Reading a minibinder interface on a histidine phosphatase

The target is a histidine phosphatase family protein from the Bacteroidota/Chlorobiota group: MKTLYVVRHAKSAWDDLRLTDKERTLNERGRHDAPMMAKYVAKHHPHPHVLISSTATRAWSTAEEFIDAFDLSKNHVIRTDAIYEAPLTSLLGVVTTIDDEFDKAMLVGHNPGVTELIRYLSGDSFTHMPTCGVVLLTFSHATSWQEIGKGTGSIKAFLYPKMLV

The starting design is an 83-residue minibinder: GLPDILRKNIEKLKRIFGVSEDDNADIPFELSYRYDKANGVVTVHFFPDYDADAEPTDEQRAASEAVIAQMKRELEEYFRRNQ

Here is the predicted structure of the unmutated complex.
Amino acid sequence: MKTLYVVRHAKSAWDDLRLTDKERTLNERGRHDAPMMAKYVAKHHPHPHVLISSTATRAWSTAEEFIDAFDLSKNHVIRTDAIYEAPLTSLLGVVTTIDDEFDKAMLVGHNPGVTELIRYLSGDSFTHMPTCGVVLLTFSHATSWQEIGKGTGSIKAFLYPKMLV
Amino acid sequence: GLPDILRKNIEKLKRIFGVSEDDNADIPFELSYRYDKANGVVTVHFFPDYDADAEPTDEQRAASEAVIAQMKRELEEYFRRNQ
């Protein structure tokens, strides 16, 4: 069985318009939500063994909170441009190439790609991933990440900051 | 310049959604863009925040789509000139 957490980065800032899109940071809400969501997931749900993040500052800042909450080894953390504002096909490439030694993984990325990924993998009518949203997908029949594809997973949990307030 | 393009278009989006022009407000949407240098194309993504009570009207959808289309053209022109 394979397990994939899909995370959308926390709320970003527009307070420094000289930054490139990739360099934009979390705003105050995002800096509050990311540690809150990371701690909640770490307390109530299985820990991933590998985390793969977009290189965008807002995604990486979100990922750092989850890395800390899960106490993940830095050898099990991957930052890749392949997730940065990536379409579904790129995200699938990332997921299907995860090392099979890991049965639980987390991906931190961007909309619309993460919403499309969830919809594609689960076959669910899932329409909206909020900032710092977390979806837990399970693939009960997959023994390799390369077996993951359209409709092979089920949404086991959908968590977002507003439900915890 | 890039800040001017971003400020102008963000201010238009704020007006469409009835948001204060104050930059520190909790803006009810996310906006991002990506420049594909190989193809000279900018992709702009615009998403309302998740809130069942805040679904955009058809007028807000149409107006925001027009802003996003214009922003895409302005960013493409900017990045093509500044390669």

The site is mostly loops. It includes the target's exposed Trp14 and Leu17, basic Arg8, Lys11 and Arg29, acidic Glu85, and a surface running from Pro112 past His128 and Pro130 to Tyr160 and Lys162. The binder meets it with its first helix, two strands and nearby loops.

All structures and binding effects described here are computed, and none is measured. Each step makes substitutions in the parent, the best design so far, and is compared with it.

Q: Binder loop residue Pro28 only grazes target Lys11. What does P28V do?

A: The variant is predicted to bind more weakly, and the parent stays. No reliable pose emerges. With so little contact to lose, proline may matter because its ring restrains the loop.

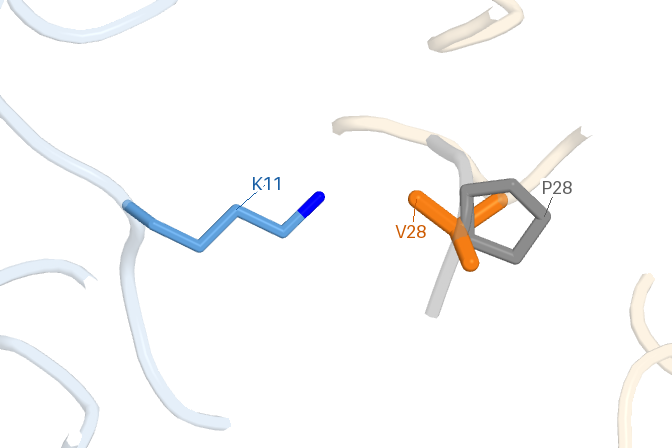
P28V laid onto the parent's pose near target Lys11, with the old side chain gray, the new one orange and target residues blue. Here and below, any dashes link polar atoms that lie close in one sampled model; some don't hold up in repeat predictions, and the text doesn't count them.

Q: Asp51, in a later binder loop, forms a salt bridge with target Lys162. How does D51Y fare?

A: It is predicted to bind more tightly and becomes the parent. Tyr51 rests against the target's Pro130, Tyr160 and Lys162, and its backbone hydrogen-bonds to Lys162. Covering this partly nonpolar surface with a ring probably gains more than an exposed salt bridge provides.

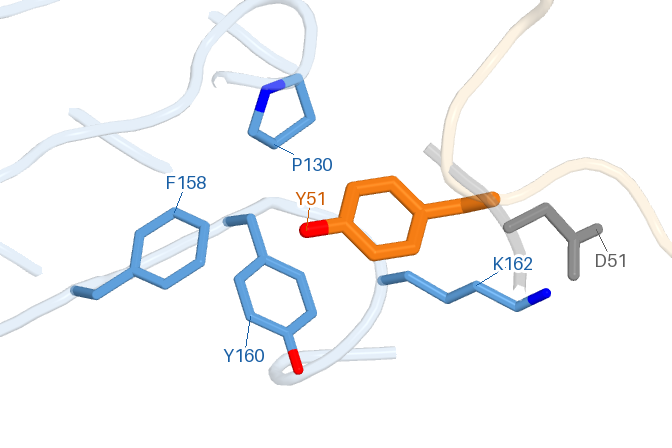
D51Y beside target Pro130, Phe158, Tyr160 and Lys162.

Q: Phe47, on the binder's second strand, lies against target Asn111 and Pro112, while Tyr51 covers the Pro130 patch. What follows from F47Y with Y51R?

A: Predicted binding is much weaker, so both are dropped. Tyr47 keeps the old contacts and reaches target His128, but Arg51 merely brushes target Lys162. Lost ring packing and neighboring positive charges are plausible causes, though the added hydroxyl at 47 may contribute.

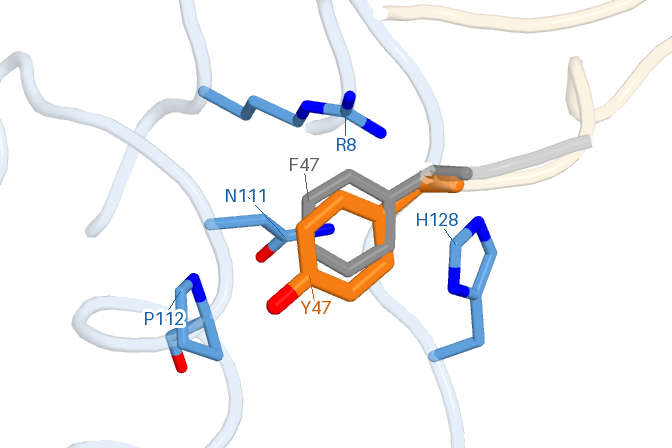
F47Y among target Arg8, Asn111, Pro112 and His128.

Q: What about F47L alone, at that same contact with target Asn111 and Pro112?

A: This variant is expected to bind far more weakly and is discarded. It has no dependable pose. Leucine is also hydrophobic, which suggests that the size and flat shape of phenylalanine matter here.

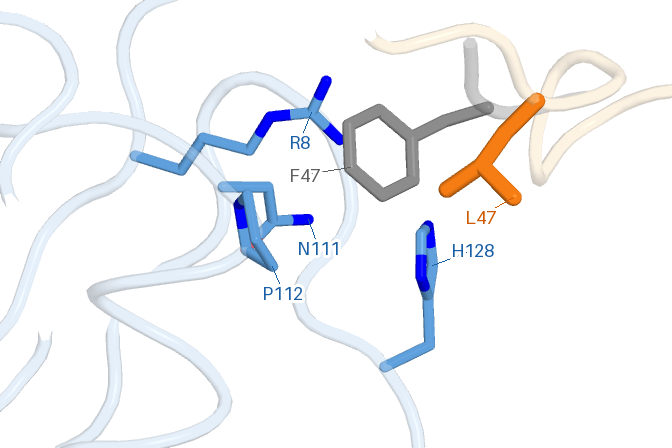
F47L with target Arg8, Asn111, Pro112 and His128.

Q: Ile10, in the binder's first helix, leans on target Trp14, and Glu74, in its second helix, has no lasting target contact. What do I10M and E74D do together?

A: The pair is predicted to bind more tightly, and both carry forward. Met10 still meets Trp14, while Asp74 makes no steady contact. Elsewhere, binder Asp49 gains a hydrogen bond to the backbone of target Thr131, and binder Leu31 and Tyr51 lose backbone bonds. Flexible methionine may fit the tryptophan ring better, but neither substitution is isolated.

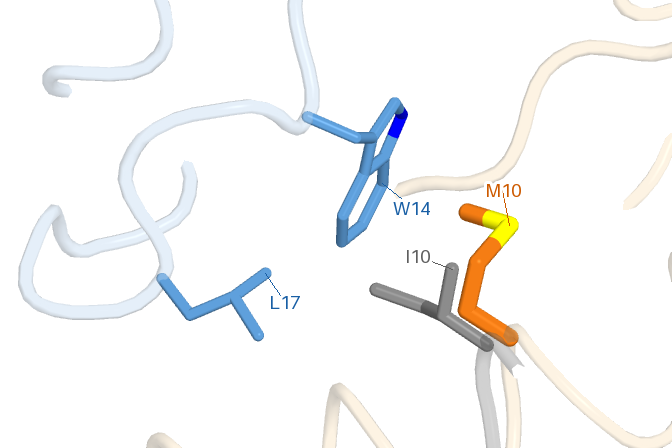
I10M next to target Trp14 and Leu17.

Q: Phe29, on the binder's first strand, hydrogen-bonds through its backbone to target Lys11. Tyr51 now touches target Arg29, Pro130 and Tyr160 through Lys162. How do F29M and Y51P fare?

A: Binding is predicted to be much weaker, and the parent stands. The pose is uncertain. Proline removes a broad aromatic contact and constrains the loop, while methionine could alter how the strand is supported. Either might be responsible.

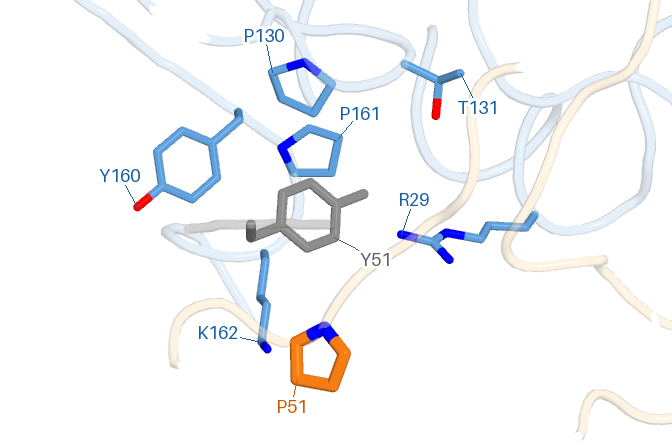
Y51P laid onto the parent's pose near target Arg29, Pro130, Tyr160 and Lys162.

Q: Binder Leu2, in the first helix, barely reaches target Leu19, and Pro28 skims target Lys11. What comes of L2Y with P28N?

A: The variant is predicted to bind far more weakly, so neither is kept. It cannot be placed with confidence. The result again fits a structural role for Pro28, although Tyr2 may share the blame.

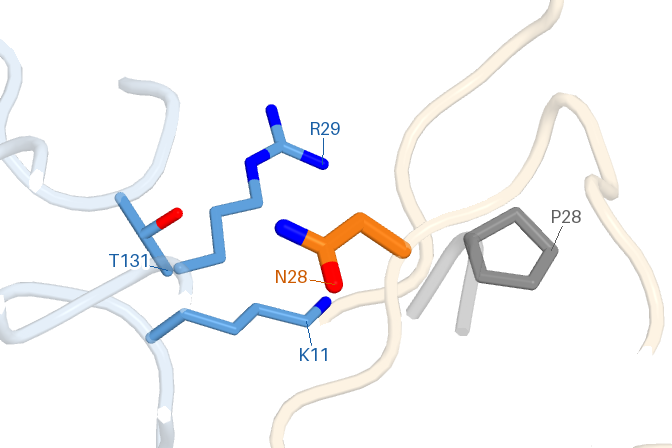
P28N laid onto the parent's pose near target Lys11, Arg29 and Thr131.

Q: Glu30, on the binder's first strand, pairs with target Lys11, hydrogen-bonds to Ser12 and touches Arg8 and Thr131. Phe47 contacts target Asn111, Pro112 and now His128. What happens with E30K and F47M?

A: Much weaker binding is predicted, and the pair is set aside. No trustworthy pose results. Lysine would bring positive charge to an already basic pocket, and methionine removes the ring at 47, so both are plausible liabilities.

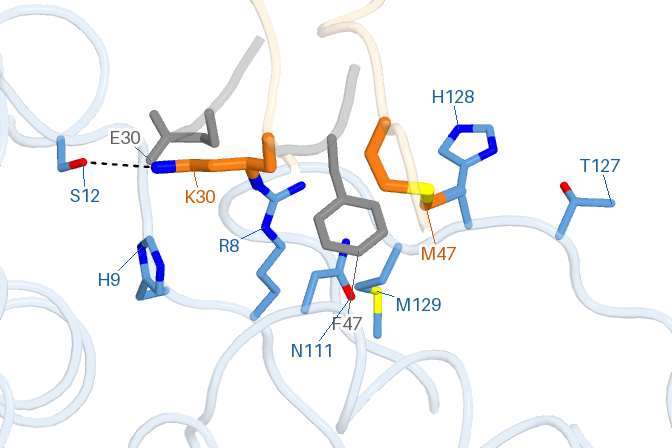
E30K and F47M around target Arg8, Ser12, Asn111 and His128.

Q: Binder Pro28 sits lightly against target Lys11, and Glu30 engages that lysine and target Ser12. How does P28V fare with E30D?

A: This combination is predicted to bind much more weakly, leaving the parent in place. Its pose is unresolved. P28V is already unfavorable alone, so the result says little about aspartate by itself.

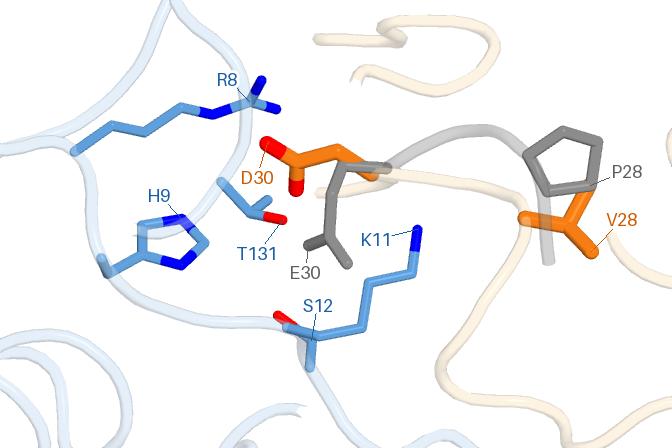
E30D and P28V laid onto the parent's pose near target Arg8, Lys11, Ser12 and Thr131.

Q: Binder Met10 rests on target Trp14, and binder loop residue Asp26 forms a salt bridge with target Arg29. What do M10F and D26K bring?

A: Predicted binding weakens sharply, and both are rejected. There is no reliable pose to inspect. Lys26 would turn attraction to the arginine into repulsion, and a rigid Phe10 might crowd the tryptophan, but their effects cannot be separated.

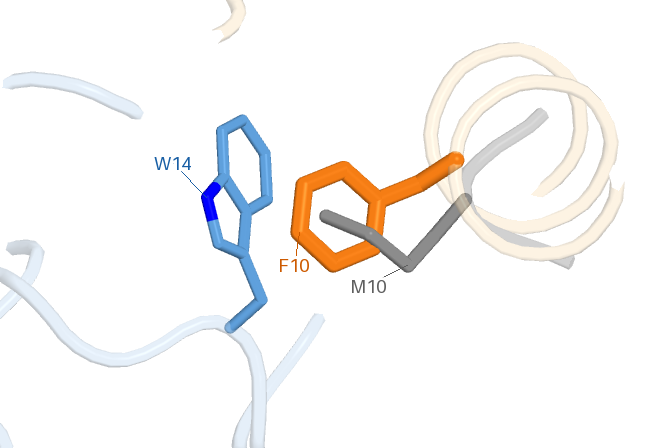
M10F beside target Trp14.

Q: Binder Glu30 occupies the pocket at target Arg8, Lys11 and Ser12, and the backbone of Pro48, on the second strand, hydrogen-bonds to target His128. What about E30F with P48R?

A: The variant is expected to bind far more weakly and goes no further. Its placement is uncertain. Phenylalanine cannot replace the acid's polar bonds, and losing proline may loosen the end of the strand.

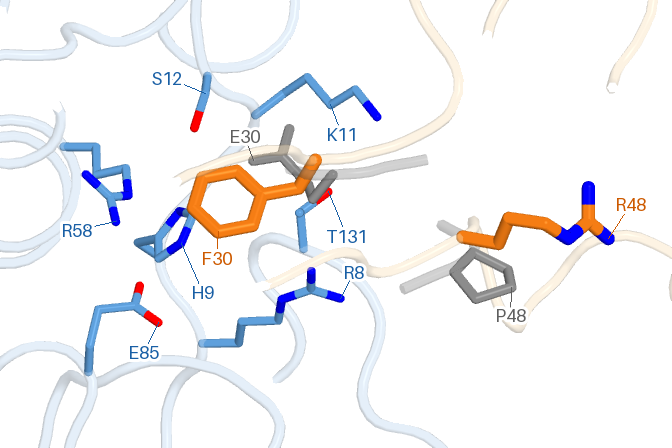
E30F and P48R laid onto the parent's pose near target Arg8, Lys11, Ser12 and Glu85.

Q: Binder loop residue Ile27 makes a backbone hydrogen bond to target Lys11, which also pairs with Glu30. What is the effect of I27V with E30D?

A: Tighter binding is predicted, and this becomes the parent. Val27 keeps the backbone bond. Asp30 gives up the bonds to target Ser12 but forms salt bridges with both Arg8 and Lys11. Binder Asp26 gains a hydrogen bond to target Asn27, and Leu31 regains its backbone bond to target Arg24. The shorter acid may sit better between the basic side chains, though valine could contribute too.

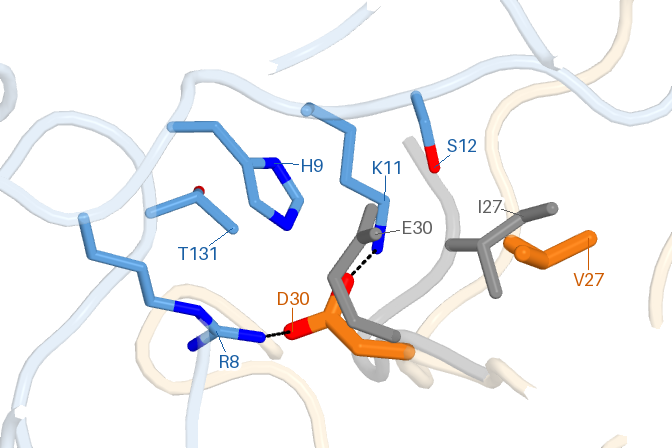
E30D and I27V near target Arg8, Lys11, Ser12 and Thr131.

Q: Binder Phe29 holds target Lys11 through its backbone, and Phe47 lies on target Asn111, Pro112 and His128. How do F29Y and F47D fare?

A: They are predicted to bind much more weakly, so the parent remains. Tyr29 keeps the backbone bond. Asp47 pairs with target Arg8 and hydrogen-bonds to Asn111 and His128, while binder His45 loses its bond to target Glu85. The new polar contacts may not repay the lost ring packing, and Tyr29 may carry its own cost.

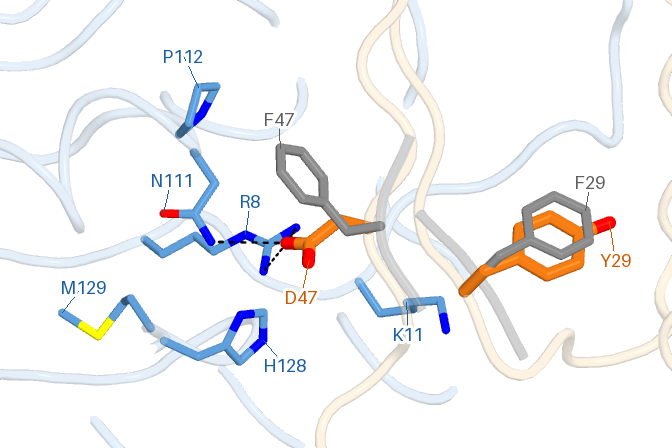
F47D and F29Y among target Arg8, Lys11, Asn111, Pro112 and His128.

Q: Binder Met10 sits against target Trp14. What does M10L do?

A: Predicted binding is essentially unchanged, and methionine is retained. Leu10 also lies on Trp14, joined by binder Leu6. This spot seems to accept more than one medium-sized aliphatic side chain.

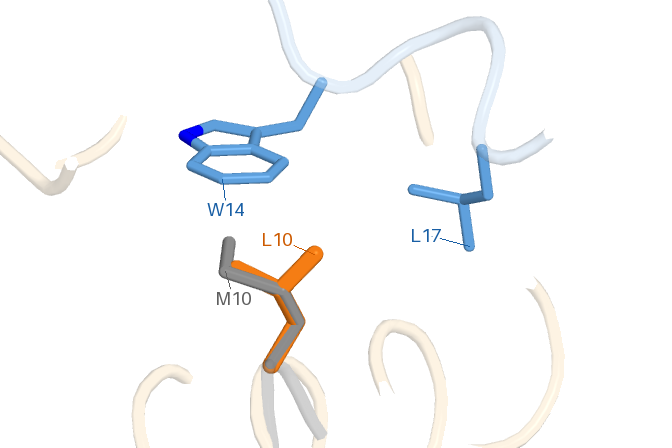
M10L next to target Trp14 and Leu17.

Q: Binder Leu2 now has no persistent contact with the target. What happens with L2R?

A: It is predicted to bind more weakly and is not adopted. Yet Arg2 hydrogen-bonds to the backbone of target Arg18 and Leu19 and touches Thr20. These added contacts do not explain the outcome.

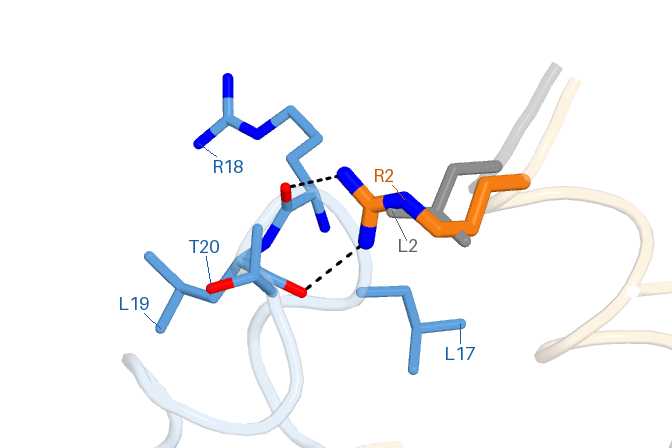
L2R beside target Leu17, Arg18, Leu19 and Thr20.

Q: Binder Phe29 has its backbone bond to target Lys11, and Asp30 bridges target Arg8 and Lys11. What follows from F29Y with D30E?

A: The prediction is for far weaker binding, and the parent holds. Tyr29 preserves the backbone bond. Glu30 hydrogen-bonds to target Ser12 and touches Lys11 and Thr131, but both salt bridges disappear. That fits a preference for aspartate, although F29Y appears in both this variant and the F47D one and could hurt each.

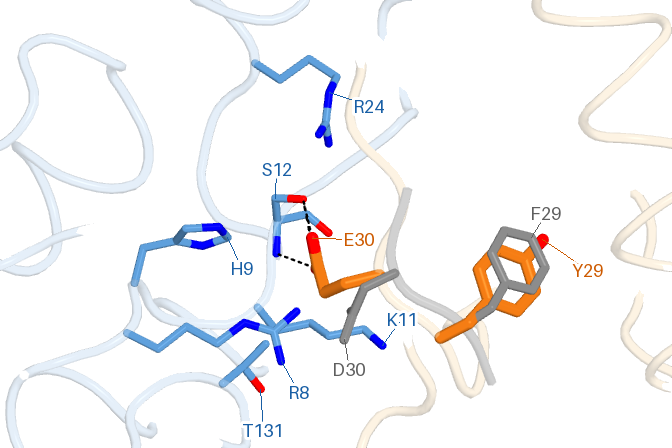
D30E and F29Y near target Arg8, Lys11, Ser12 and Thr131.

Q: Binder loop residue Tyr50 spans target His128, Pro130 and Tyr160. How does Y50P fare?

A: It is predicted to bind much more weakly and is left behind. Pro50 reaches only His128, and neighboring binder Asp49 loses its salt bridge with target Lys11. Proline probably both covers too little surface and reshapes the loop.

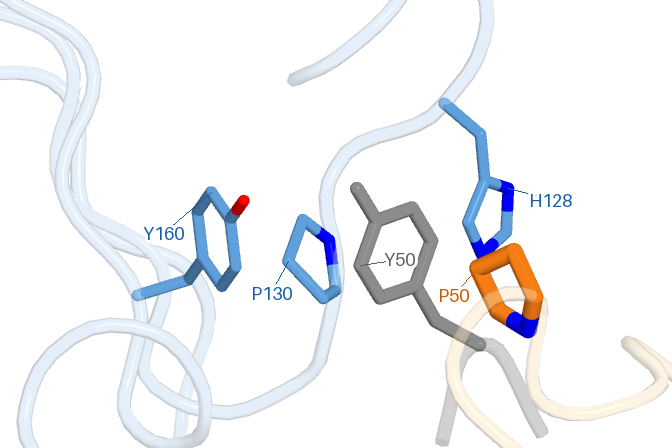
Y50P with target His128, Pro130 and Tyr160.

Q: Binder Phe47 contacts target Asn111, Pro112 and His128, while Lys72, in the second helix, has no steady target partner. What do F47D and K72A do?

A: Much weaker binding is predicted, and neither is kept. Ala72 makes no lasting contact. Asp47 pairs with target Arg8 and hydrogen-bonds to Asn111, but binder Asp30 loses its bridge to target Lys11, and His45 its bond to Glu85. Both Asp47 variants fare poorly, which points to the lost ring, though neither isolates that substitution.

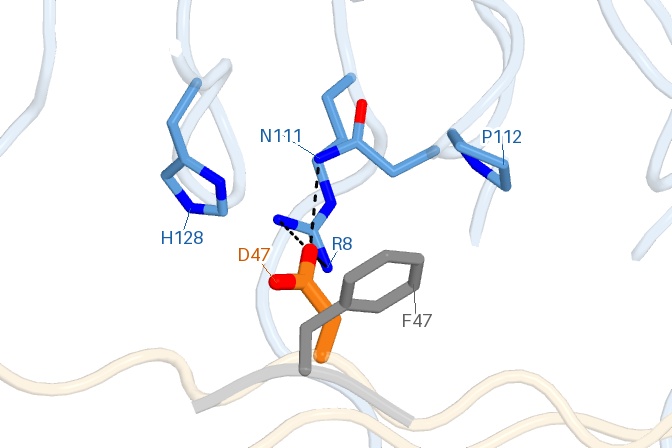
F47D among target Arg8, Asn111, Pro112 and His128.

The best design overall carries I10M, I27V, E30D, D51Y and E74D. It has a confidently modelled interface and is predicted to bind far more tightly than the start. Its sequence is: GLPDILRKNMEKLKRIFGVSEDDNADVPFDLSYRYDKANGVVTVHFFPDYYADAEPTDEQRAASEAVIAQMKRDLEEYFRRNQ

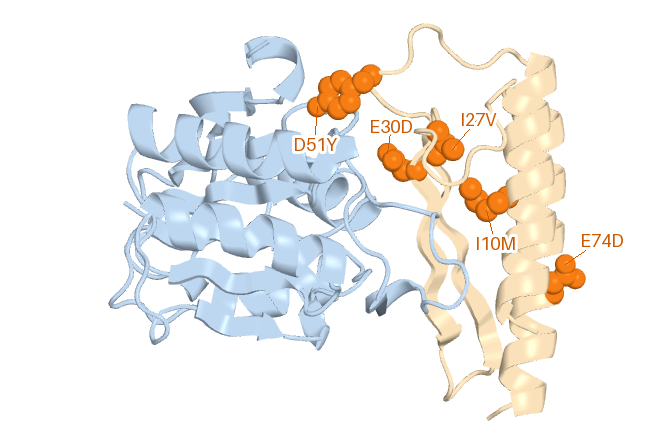
The final complex, with the target pale blue, the binder pale orange and side chains that differ from the start as orange spheres.

The predictions favor acids facing the target's basic residues: binder Asp30 at Arg8 and Lys11, Asp26 at Arg29, and Asp49 at Lys11 and Arg29. They also favor aromatic rings along the adjoining surface, with binder Phe47 on target Asn111, Pro112 and His128, and Tyr50 and Tyr51 around target Pro130. Methionine or leucine at binder position 10 suits target Trp14.

The favored design also keeps backbone bonds from binder positions 27, 29, 31 and 33, and hydrogen bonds from Ser32 and His45 to target Glu85. Pro28 appears worth preserving despite its slight contact.

The predictions argue against replacing the rings at 47 and 50 and against arginine at 2. With less certainty, since the evidence comes from paired substitutions, they also disfavor replacing Phe29 or Tyr51 and removing the negative charge at 26 or 30.